Researcher: The target is a bacterial protein of the cysteine hydrolase family.

Target sequence: MTLRAIGIDTALIIIDLQQGTAKNPFIHPIGGVIENASKLVTVFRRHQFPVVFISFRPNARPSRNDSIKTGAQEAPVDFLSPLPALHPAPGDILIEKTTWSAFAGTELDPILKERGITRLVLAGVATSIGVESSARAAYDLGYGLVVVSDAITDLRRETHDNSLERVFPIIAEIGLTVDVIGAFED

Starting minibinder: SLLGYDPNDPNAADYFFWLLNKAEERLEELARSGDDSPEAREEARRLRRLAREAKSAFESFLDRYR

Computed backbone of the complex, before any changes:
């Protein structure tokens, strides 16, 4: 796969690689996903391109399919925190979401637009949930997309493969972590 | 319910799994301590209930996920 060169119009979006999700029963060893995401953070920060950490906060409204009212307790800080292995830094953008898409009910789009960002590199979890929902929303908003196939994982093989084989090829470039690193301009 | 969220809400599934792990970790700590006080027994009973509720909610989510 050949990726178009990555330049100043591009931001890295890390979805839900946070302490509260790290022990979920993902189909890939999460250590490898975290390592690849960390390499992406390093290269983006080296080039001073934006790095965005998305954290899921389960302060959900009543389910659309359920009449039970939420009396939600506050999710603790150690559930929400981006993984230390990703080396979050003061200049990074931190966004909390309460549902699947990184764009739903958040300031992500206006923040990216203010910075002149038109292309997103996506990594994180879960492939068929937060990553796919965010990719589809970003596509609808006009962003170019790169999905980093060795920096995503899922709770089910079938849904992971469906996203990678049937959804992402229609709306995104797909590449490995090494392909993204190699696509940076000198 | 000890969960604090609708057990069928897919937006809370990750939190339910996290609660399960936390409850199990604390139960292991109590077992290793050998503390047989009434307070420890009551905490263990509450943690087992929380673990059952959290596990059931997360497994229900996974079952729908297929």
């Amino acid at each position: 796969m050949t990726l178009r060169a990555i330049g100043i119009d591009t931001a890295l979006i890390i979805i839900d690689l946070q302490q509260g999700t790290a022990k979920n029963p993902f189909i890939h060893p999460i250590g490898g996903v975290i390592e690849n995401a960390s390499k992406l953070v390093t290269v983006f920060r080296r080039h001073q391109f934006p790095v965005v950490f998305i954290s899921f906060r389960p302060n959900a409204r009543p389910s659309r399919n359920d009449s039970i009212k939420t009396g939600a307790q506050e999710a603790p800080v150690d559930f929400l925190s981006p993984l230390p292995a990703l080396h979050p830094a003061p200049g990074d953008i931190l966004i909390e979401k309460t549902t699947w898409s990184a764009f739903a009910g958040t300031e992500l789009d206006p923040i990216l637009k203010e910075r002149g960002i038109t292309r997103l590199v996506l990594a994180g979890v879960a492939t068929s949930i937060g990553v796919e929902s965010s990719a589809r929303a970003a596509y609808d908003l006009g962003y170019g997309l790169v999905v980093v196939s060795d920096a995503i994982t899922d709770l089910r093989r079938e849904t992971h493969d469906n996203s990678l084989e049937r959804v992402f090829p229609i709306i995104a470039e797909i590449g490995l972590t090494v392909d993204v690193i190699g696509a940076f301009e000198d | 319910s000890l969960l604090g969220y609708d057990p069928n809400d897919p937006n809370a599934a990750d939190y339910f799994f996290w609660l399960l792990n936390k409850a199990e970790e604390r139960l292991e700590e109590l077992a290793r301590s050998g503390d047989d006080s009434p307070e420890a027994r009551e905490e263990a009973r509450r943690l087992r209930r929380l673990a059952r509720e959290a596990k059931s909610a997360f497994e229900s989510f996974l079952d729908r996920y297929r």

Modeller: All structures and binding effects discussed here are predicted by computation, not measured in a laboratory.

Researcher: The first trial makes N11A/Y15F in the binder. What happens?

Modeller: The pair is predicted to impair binding. In the starting design, our reference, loop residue N11 hydrogen-bonds to the target's T99 and W100, while Y15 in the first helix rests against its P58 and F79. Alanine cannot make those side-chain bonds, and phenylalanine lacks tyrosine's hydroxyl. The variant has no reliable placement, and either loss could be responsible.

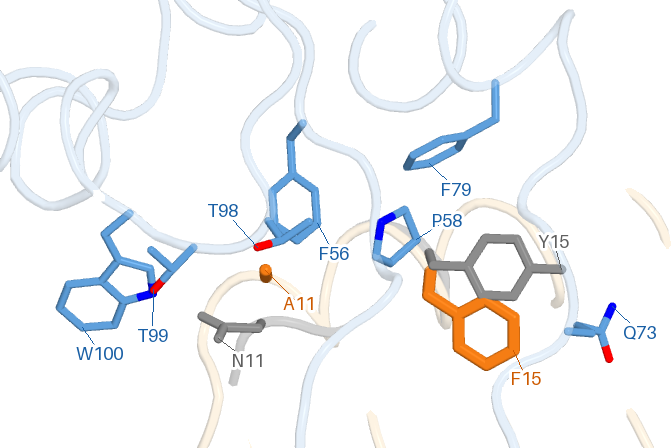
N11A/Y15F laid onto the earlier pose near target F56, P58, F79, T99 and W100, with old side chains gray, new ones orange and target residues blue. The close-ups each come from a single predicted structure, whose polar contacts are dashed; the discussion ignores those that don't recur across predictions.

Researcher: What about W18Y, in the first helix?

Modeller: Predicted affinity rises, and this becomes the reference. Tryptophan lies against the target's G20, P76 and F79. Tyrosine keeps the P76 and F79 contacts and adds a hydrogen bond to target D78. An aromatic ring with a polar tip seems to suit this hydrophobic patch bordered by an acid.

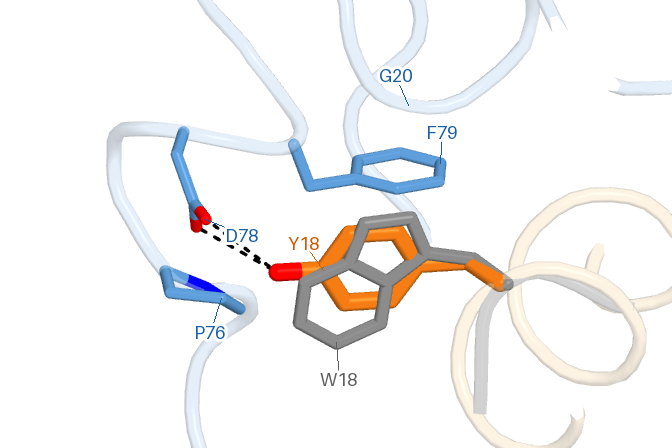
W18Y beside target G20, P76, D78 and F79.

Researcher: How does L3W/D9W/F61Y fare?

Modeller: It is strongly disfavored by the calculation. In the reference, binder L3 pairs its backbone with target Q73, D9 grazes target N59, and F61 in the second helix brushes target I129 and L155. Bulkier side chains might crowd these sites, but the variant's position is too uncertain to tell.

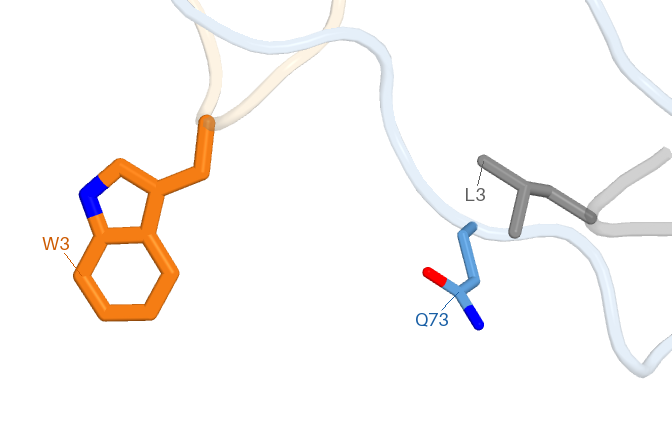
L3W laid onto the earlier pose beside target Q73.

Researcher: And L3M/F58G?

Modeller: The modelled interface deteriorates. Binder M3 keeps the backbone bond to target Q73 and adds packing there. In the second helix, however, G58 loses the contact that phenylalanine makes with target P25. Removing that ring is a plausible cause, since glycine also tends to destabilize helices, though the replacements are not separated.

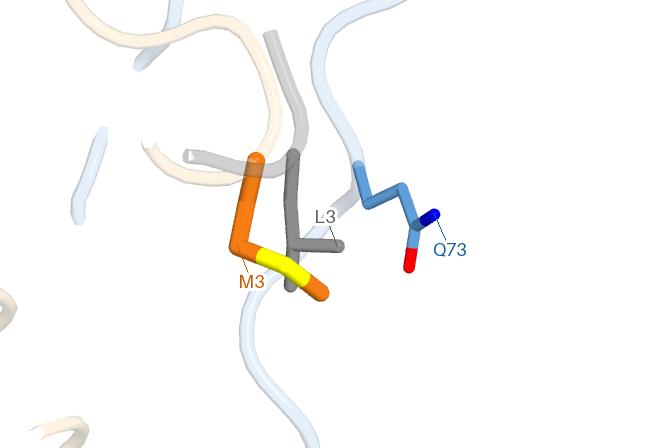
L3M next to target Q73.

Researcher: What does D6S/Y15E do?

Modeller: Predicted affinity falls sharply, and no dependable binding mode emerges. Binder D6 has no lasting target contact, whereas Y15 sits among the target's P58, A75, P76 and F79. I suspect the cost comes from putting a charge into those nonpolar surroundings.

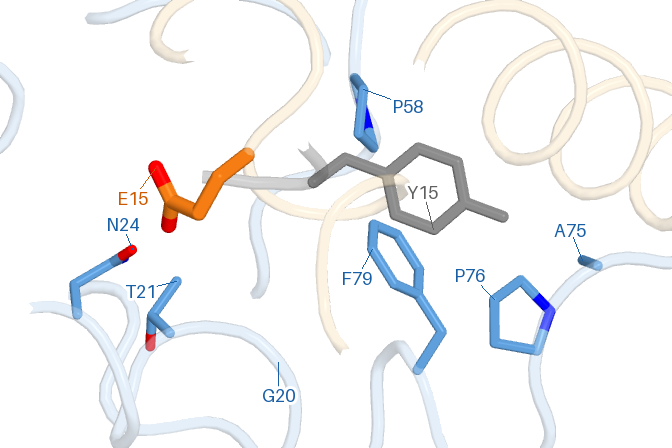
Y15E with target residues including P58, A75, P76 and F79.

Researcher: Next is L3E/E25L.

Modeller: That is predicted to be highly deleterious, and the binder cannot be placed with confidence. Leucine cannot form the salt bridge between binder E25 and target K23. Binder L3 bonds to target Q73 through its backbone, which glutamate could also do in principle. Either replacement may contribute.

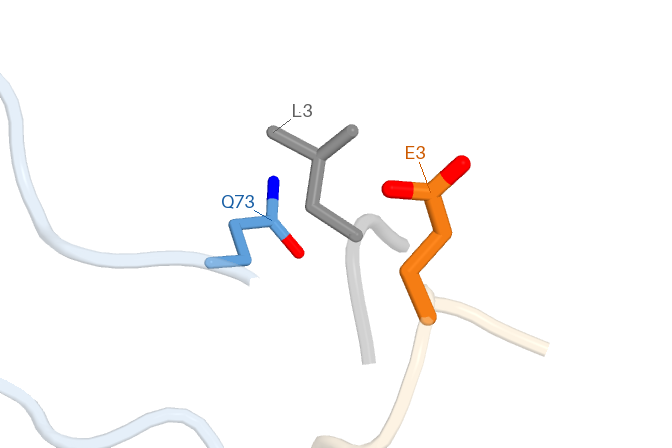
L3E beside target Q73.

Researcher: What of D14L/L20Y, both in the first helix?

Modeller: They are predicted to improve binding, and both enter the reference. Binder D14 touches target T21 and hydrogen-bonds to N24. Leucine packs against both, reaches the target's F26 and L155, and bonds to N24 through its backbone. Binder F58 and F61 gain hydrophobic contacts too, although Y65 loses some interactions. Position 20 stays off the target, so leucine at 14 looks the likelier contributor.

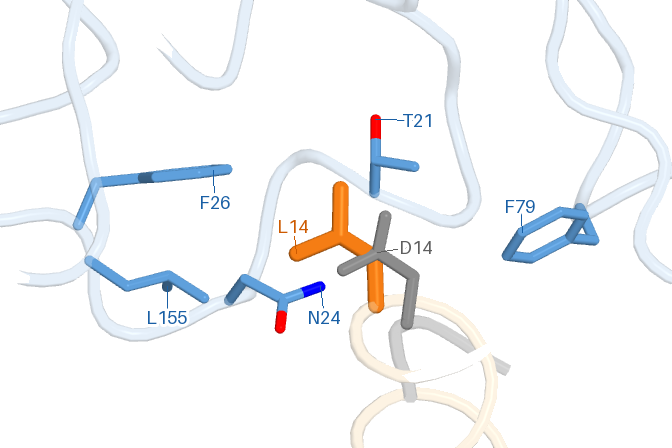
D14L among target T21, N24, F26, F79 and L155.

Researcher: How does the calculation treat L14S/F17H/Y18W?

Modeller: It disfavors them. Binder S14 and H17 each hydrogen-bond to target N24, but the leucine's packing disappears, as does that of F17 against target K23, N24 and P25. Binder W18 lacks the bond to target D78. Polar bonds apparently fail to make up for these combined losses.

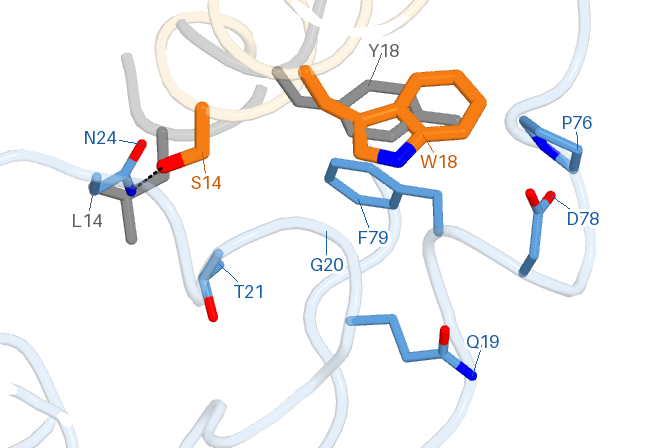
L14S and Y18W near target G20, T21, N24, P76, D78 and F79.

Researcher: And L14D alone?

Modeller: Predicted affinity falls. Aspartate still meets target T21 and N24, but gives up F26 and L155 and brings its negative charge close to the target's D16. Since the binder retains Y20, this isolates the value of leucine at 14, probably a mixture of better packing and avoided repulsion.

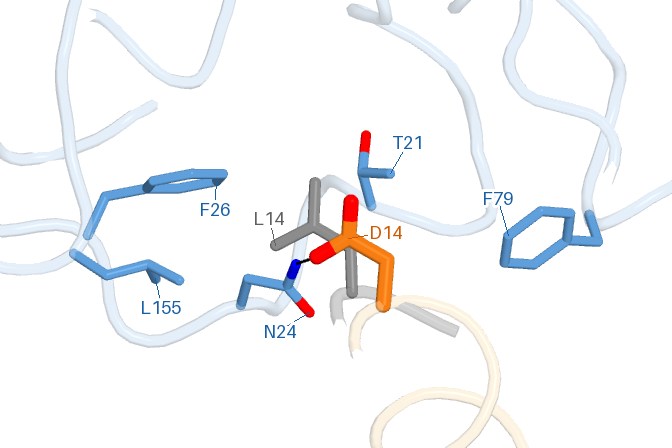
L14D among target T21, N24, F26, F79 and L155.

Researcher: What about R52I in the second helix?

Modeller: It is predicted to be neutral, so the reference stands. Neither side chain engages the target steadily, which may explain why removing the charge matters so little.

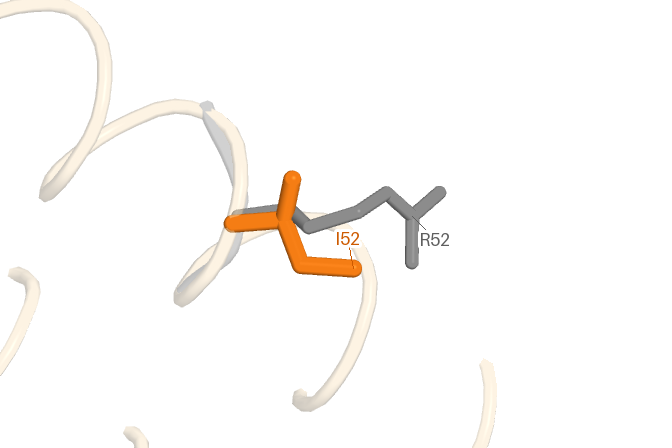
R52I, with no target residue close enough to be drawn.

Researcher: What comes of N21Q/Y65Q?

Modeller: Predicted binding is essentially unchanged, and neither is kept. Binder residue 21 only skims target K23 in both forms. Y65, in the binder's tail, hydrogen-bonds to target S128 and R156 and rests on I129 and T159, while glutamine merely leans on R156. The contacts do not explain why so much can go at so little cost.

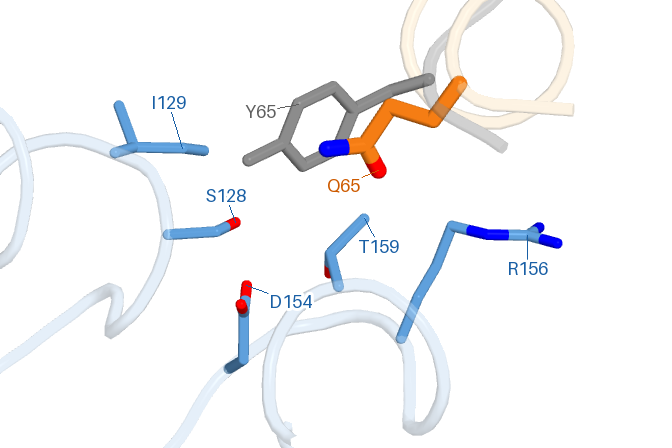
Y65Q near target S128, I129, D154, R156 and T159.

Researcher: How about A12E/N21A/E25Q?

Modeller: This set is predicted to impair binding. In the binder's loop, A12 hardly reaches target F56, while E12 contacts P58 and bonds to the backbone of N59. Binder A21 loses a marginal touch on target K23, and Q25 removes a negative charge near that lysine. Binder R66 also approaches the like-charged target R156. Poorer electrostatics may outweigh the new contacts.

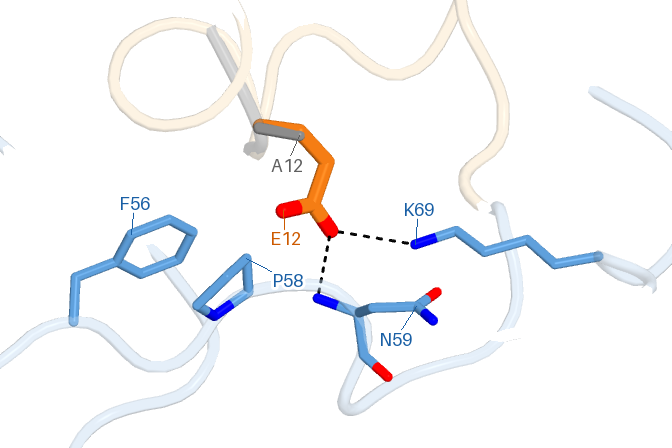
A12E near target F56, P58, N59 and K69.

Researcher: And D9K/L62Y?

Modeller: The modelled interface deteriorates badly, leaving no trustworthy arrangement. Binder L62, in the second helix, nestles against target L155 and bonds to R156 through its backbone, and tyrosine may be too large there. D9 has no persistent target contact, but reversing its charge could disturb the binder's loop.

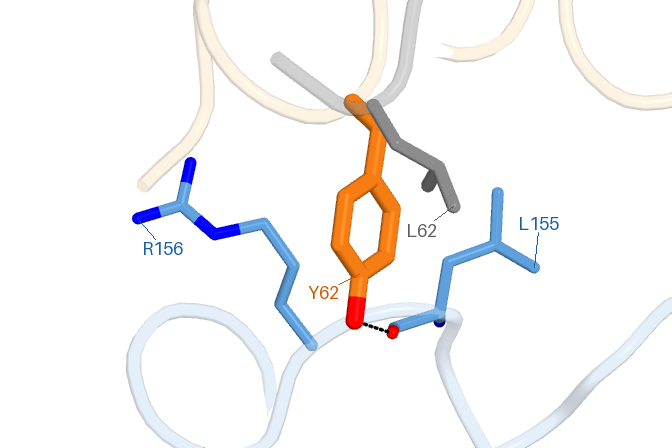
L62Y beside target L155 and R156.

Researcher: What happens with F17G/Y65Q?

Modeller: The calculation is roughly indifferent, and the reference stays. Binder G17 gives up the ring's packing on target K23, N24 and P25, retaining only a faint touch on N24. Q65 again trades tyrosine's contacts for packing on target R156. Both aromatics appear more dispensable than their contacts suggest.

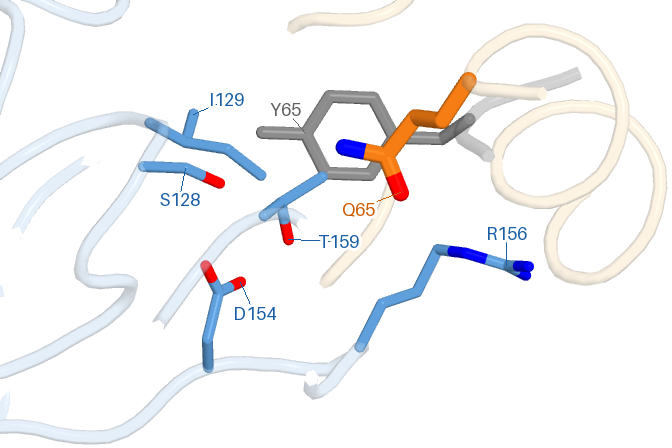
Y65Q with target S128, I129, D154, R156 and T159.

Researcher: What is the result of A13V/Y15F/F17G?

Modeller: The modelled interface improves, and all three are carried forward. Binder A13 just brushes target N24, whereas valine reaches the hydrophobic L155. F15 keeps the target's P58 and F79, exchanging A75 for P76, and G17 again sheds its packing. Binder P10 and N11 gain contacts with target W100. No replacement earns the credit alone, but tolerance of F15 here casts suspicion on N11A in the first trial.

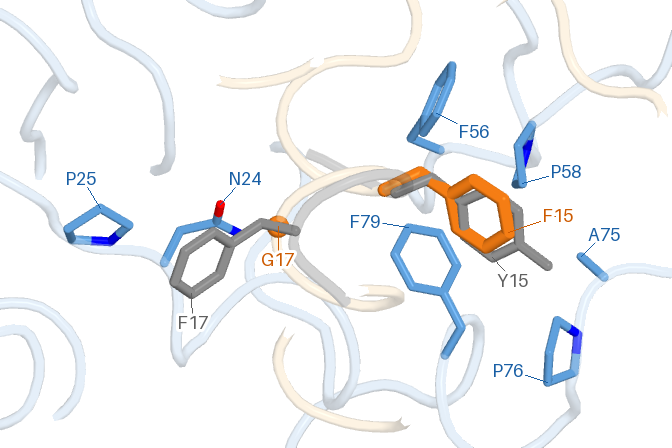
Y15F and F17G near target N24, P25, P58, A75, P76 and F79.

Researcher: Then V13A/Y18W?

Modeller: Predicted affinity drops steeply. Binder A13 no longer reaches target L155. W18 keeps the target's G20 and F79 but loses P76 and the D78 hydrogen bond, and the binder's loop loses its recent gains at target W100. This fits the earlier preference for tyrosine at 18, though losing valine may share the blame.

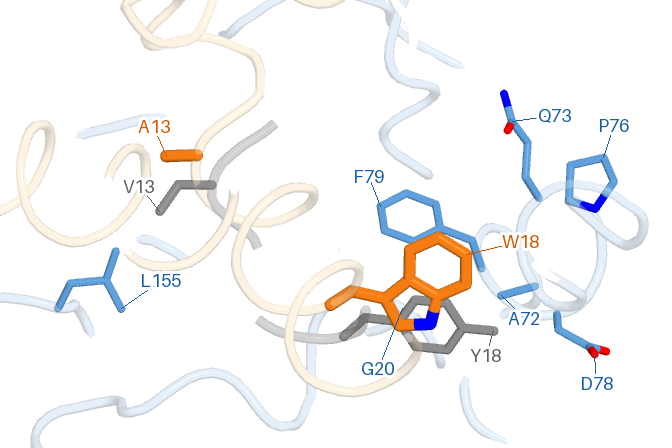
V13A and Y18W with target residues including G20, P76, D78, F79 and L155.

Researcher: How does A12L/N21Q compare?

Modeller: It is predicted to be beneficial and becomes the reference. Where binder A12 scarcely meets target F56, leucine packs against both F56 and P58, a natural setting for a nonpolar side chain. Binder Q21 lies along target K23, replacing asparagine's bond to its backbone. N21Q previously featured in a neutral pair, so leucine may matter more.

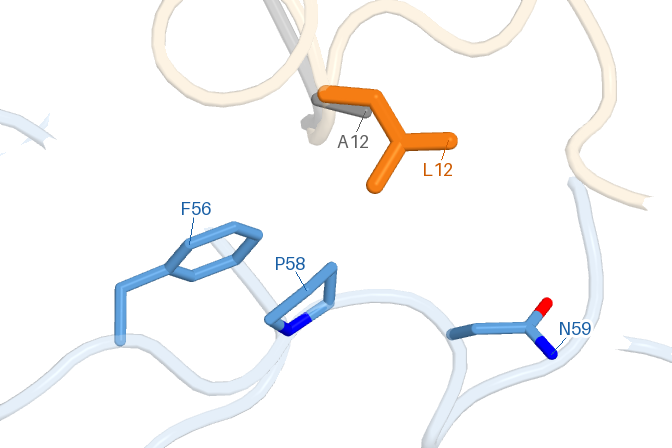
A12L beside target F56, P58 and N59.

Researcher: And S56A in the second helix?

Modeller: Predicted affinity hardly moves, so serine stays. Neither residue makes sustained contact with the target.

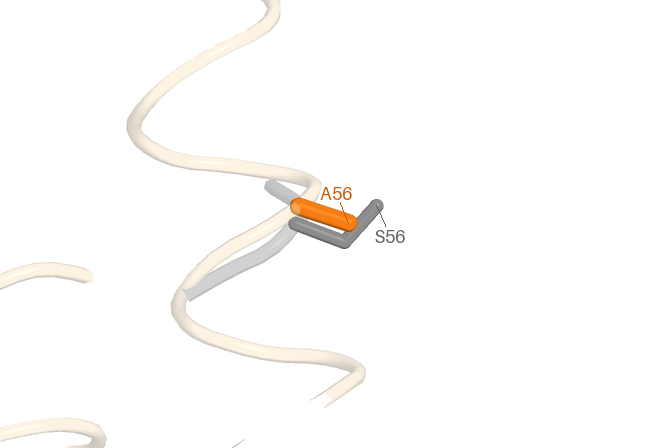
S56A, with no target residue near enough to be shown.

Researcher: Which design comes out best overall?

Modeller: The one carrying A12L/A13V/D14L/Y15F/F17G/W18Y/L20Y/N21Q. It is predicted to bind far better than the starting design, with a confidently modelled interface.

Its sequence is: SLLGYDPNDPNLVLFFGYLYQKAEERLEELARSGDDSPEAREEARRLRRLAREAKSAFESFLDRYR

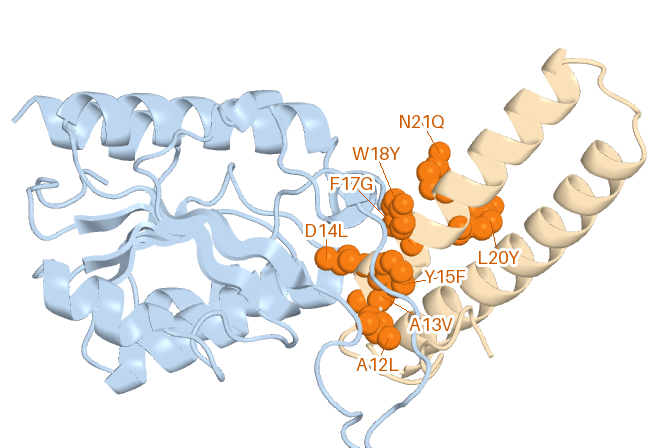
The final complex, with the target pale blue, the binder pale orange and side chains that differ from the start as orange spheres.

Researcher: What does this target want from a binder?

Modeller: The predictions favor a hydrophobic stretch where the binder's loop enters its first helix: L12 against target F56 and P58, V13 against L155, L14 among T21, N24, F26 and L155, and an aromatic at 15 against P58, P76 and F79. At binder position 18 they favor tyrosine, which combines packing with a hydrogen bond to target D78. The preferences at 14 and 18 are the best supported, because single replacements test them.

Around this core, the favored design keeps N11 bonded to target T99 and W100, and pairs K22 with target D78 and E25 with target K23. Its second helix sets F58, F61 and L62 against the target's P25, I129 and L155. Binder positions 17, 52, 56 and 65 appear tolerant.

The calculations argue against aspartate at binder position 14 and tryptophan at 18. Less certainly, since these come with other replacements, they discourage acids at 12 and 15, small or polar substitutes at 13 and 14, removing the side chains of N11 or F58, neutralizing E25, and enlarging L62.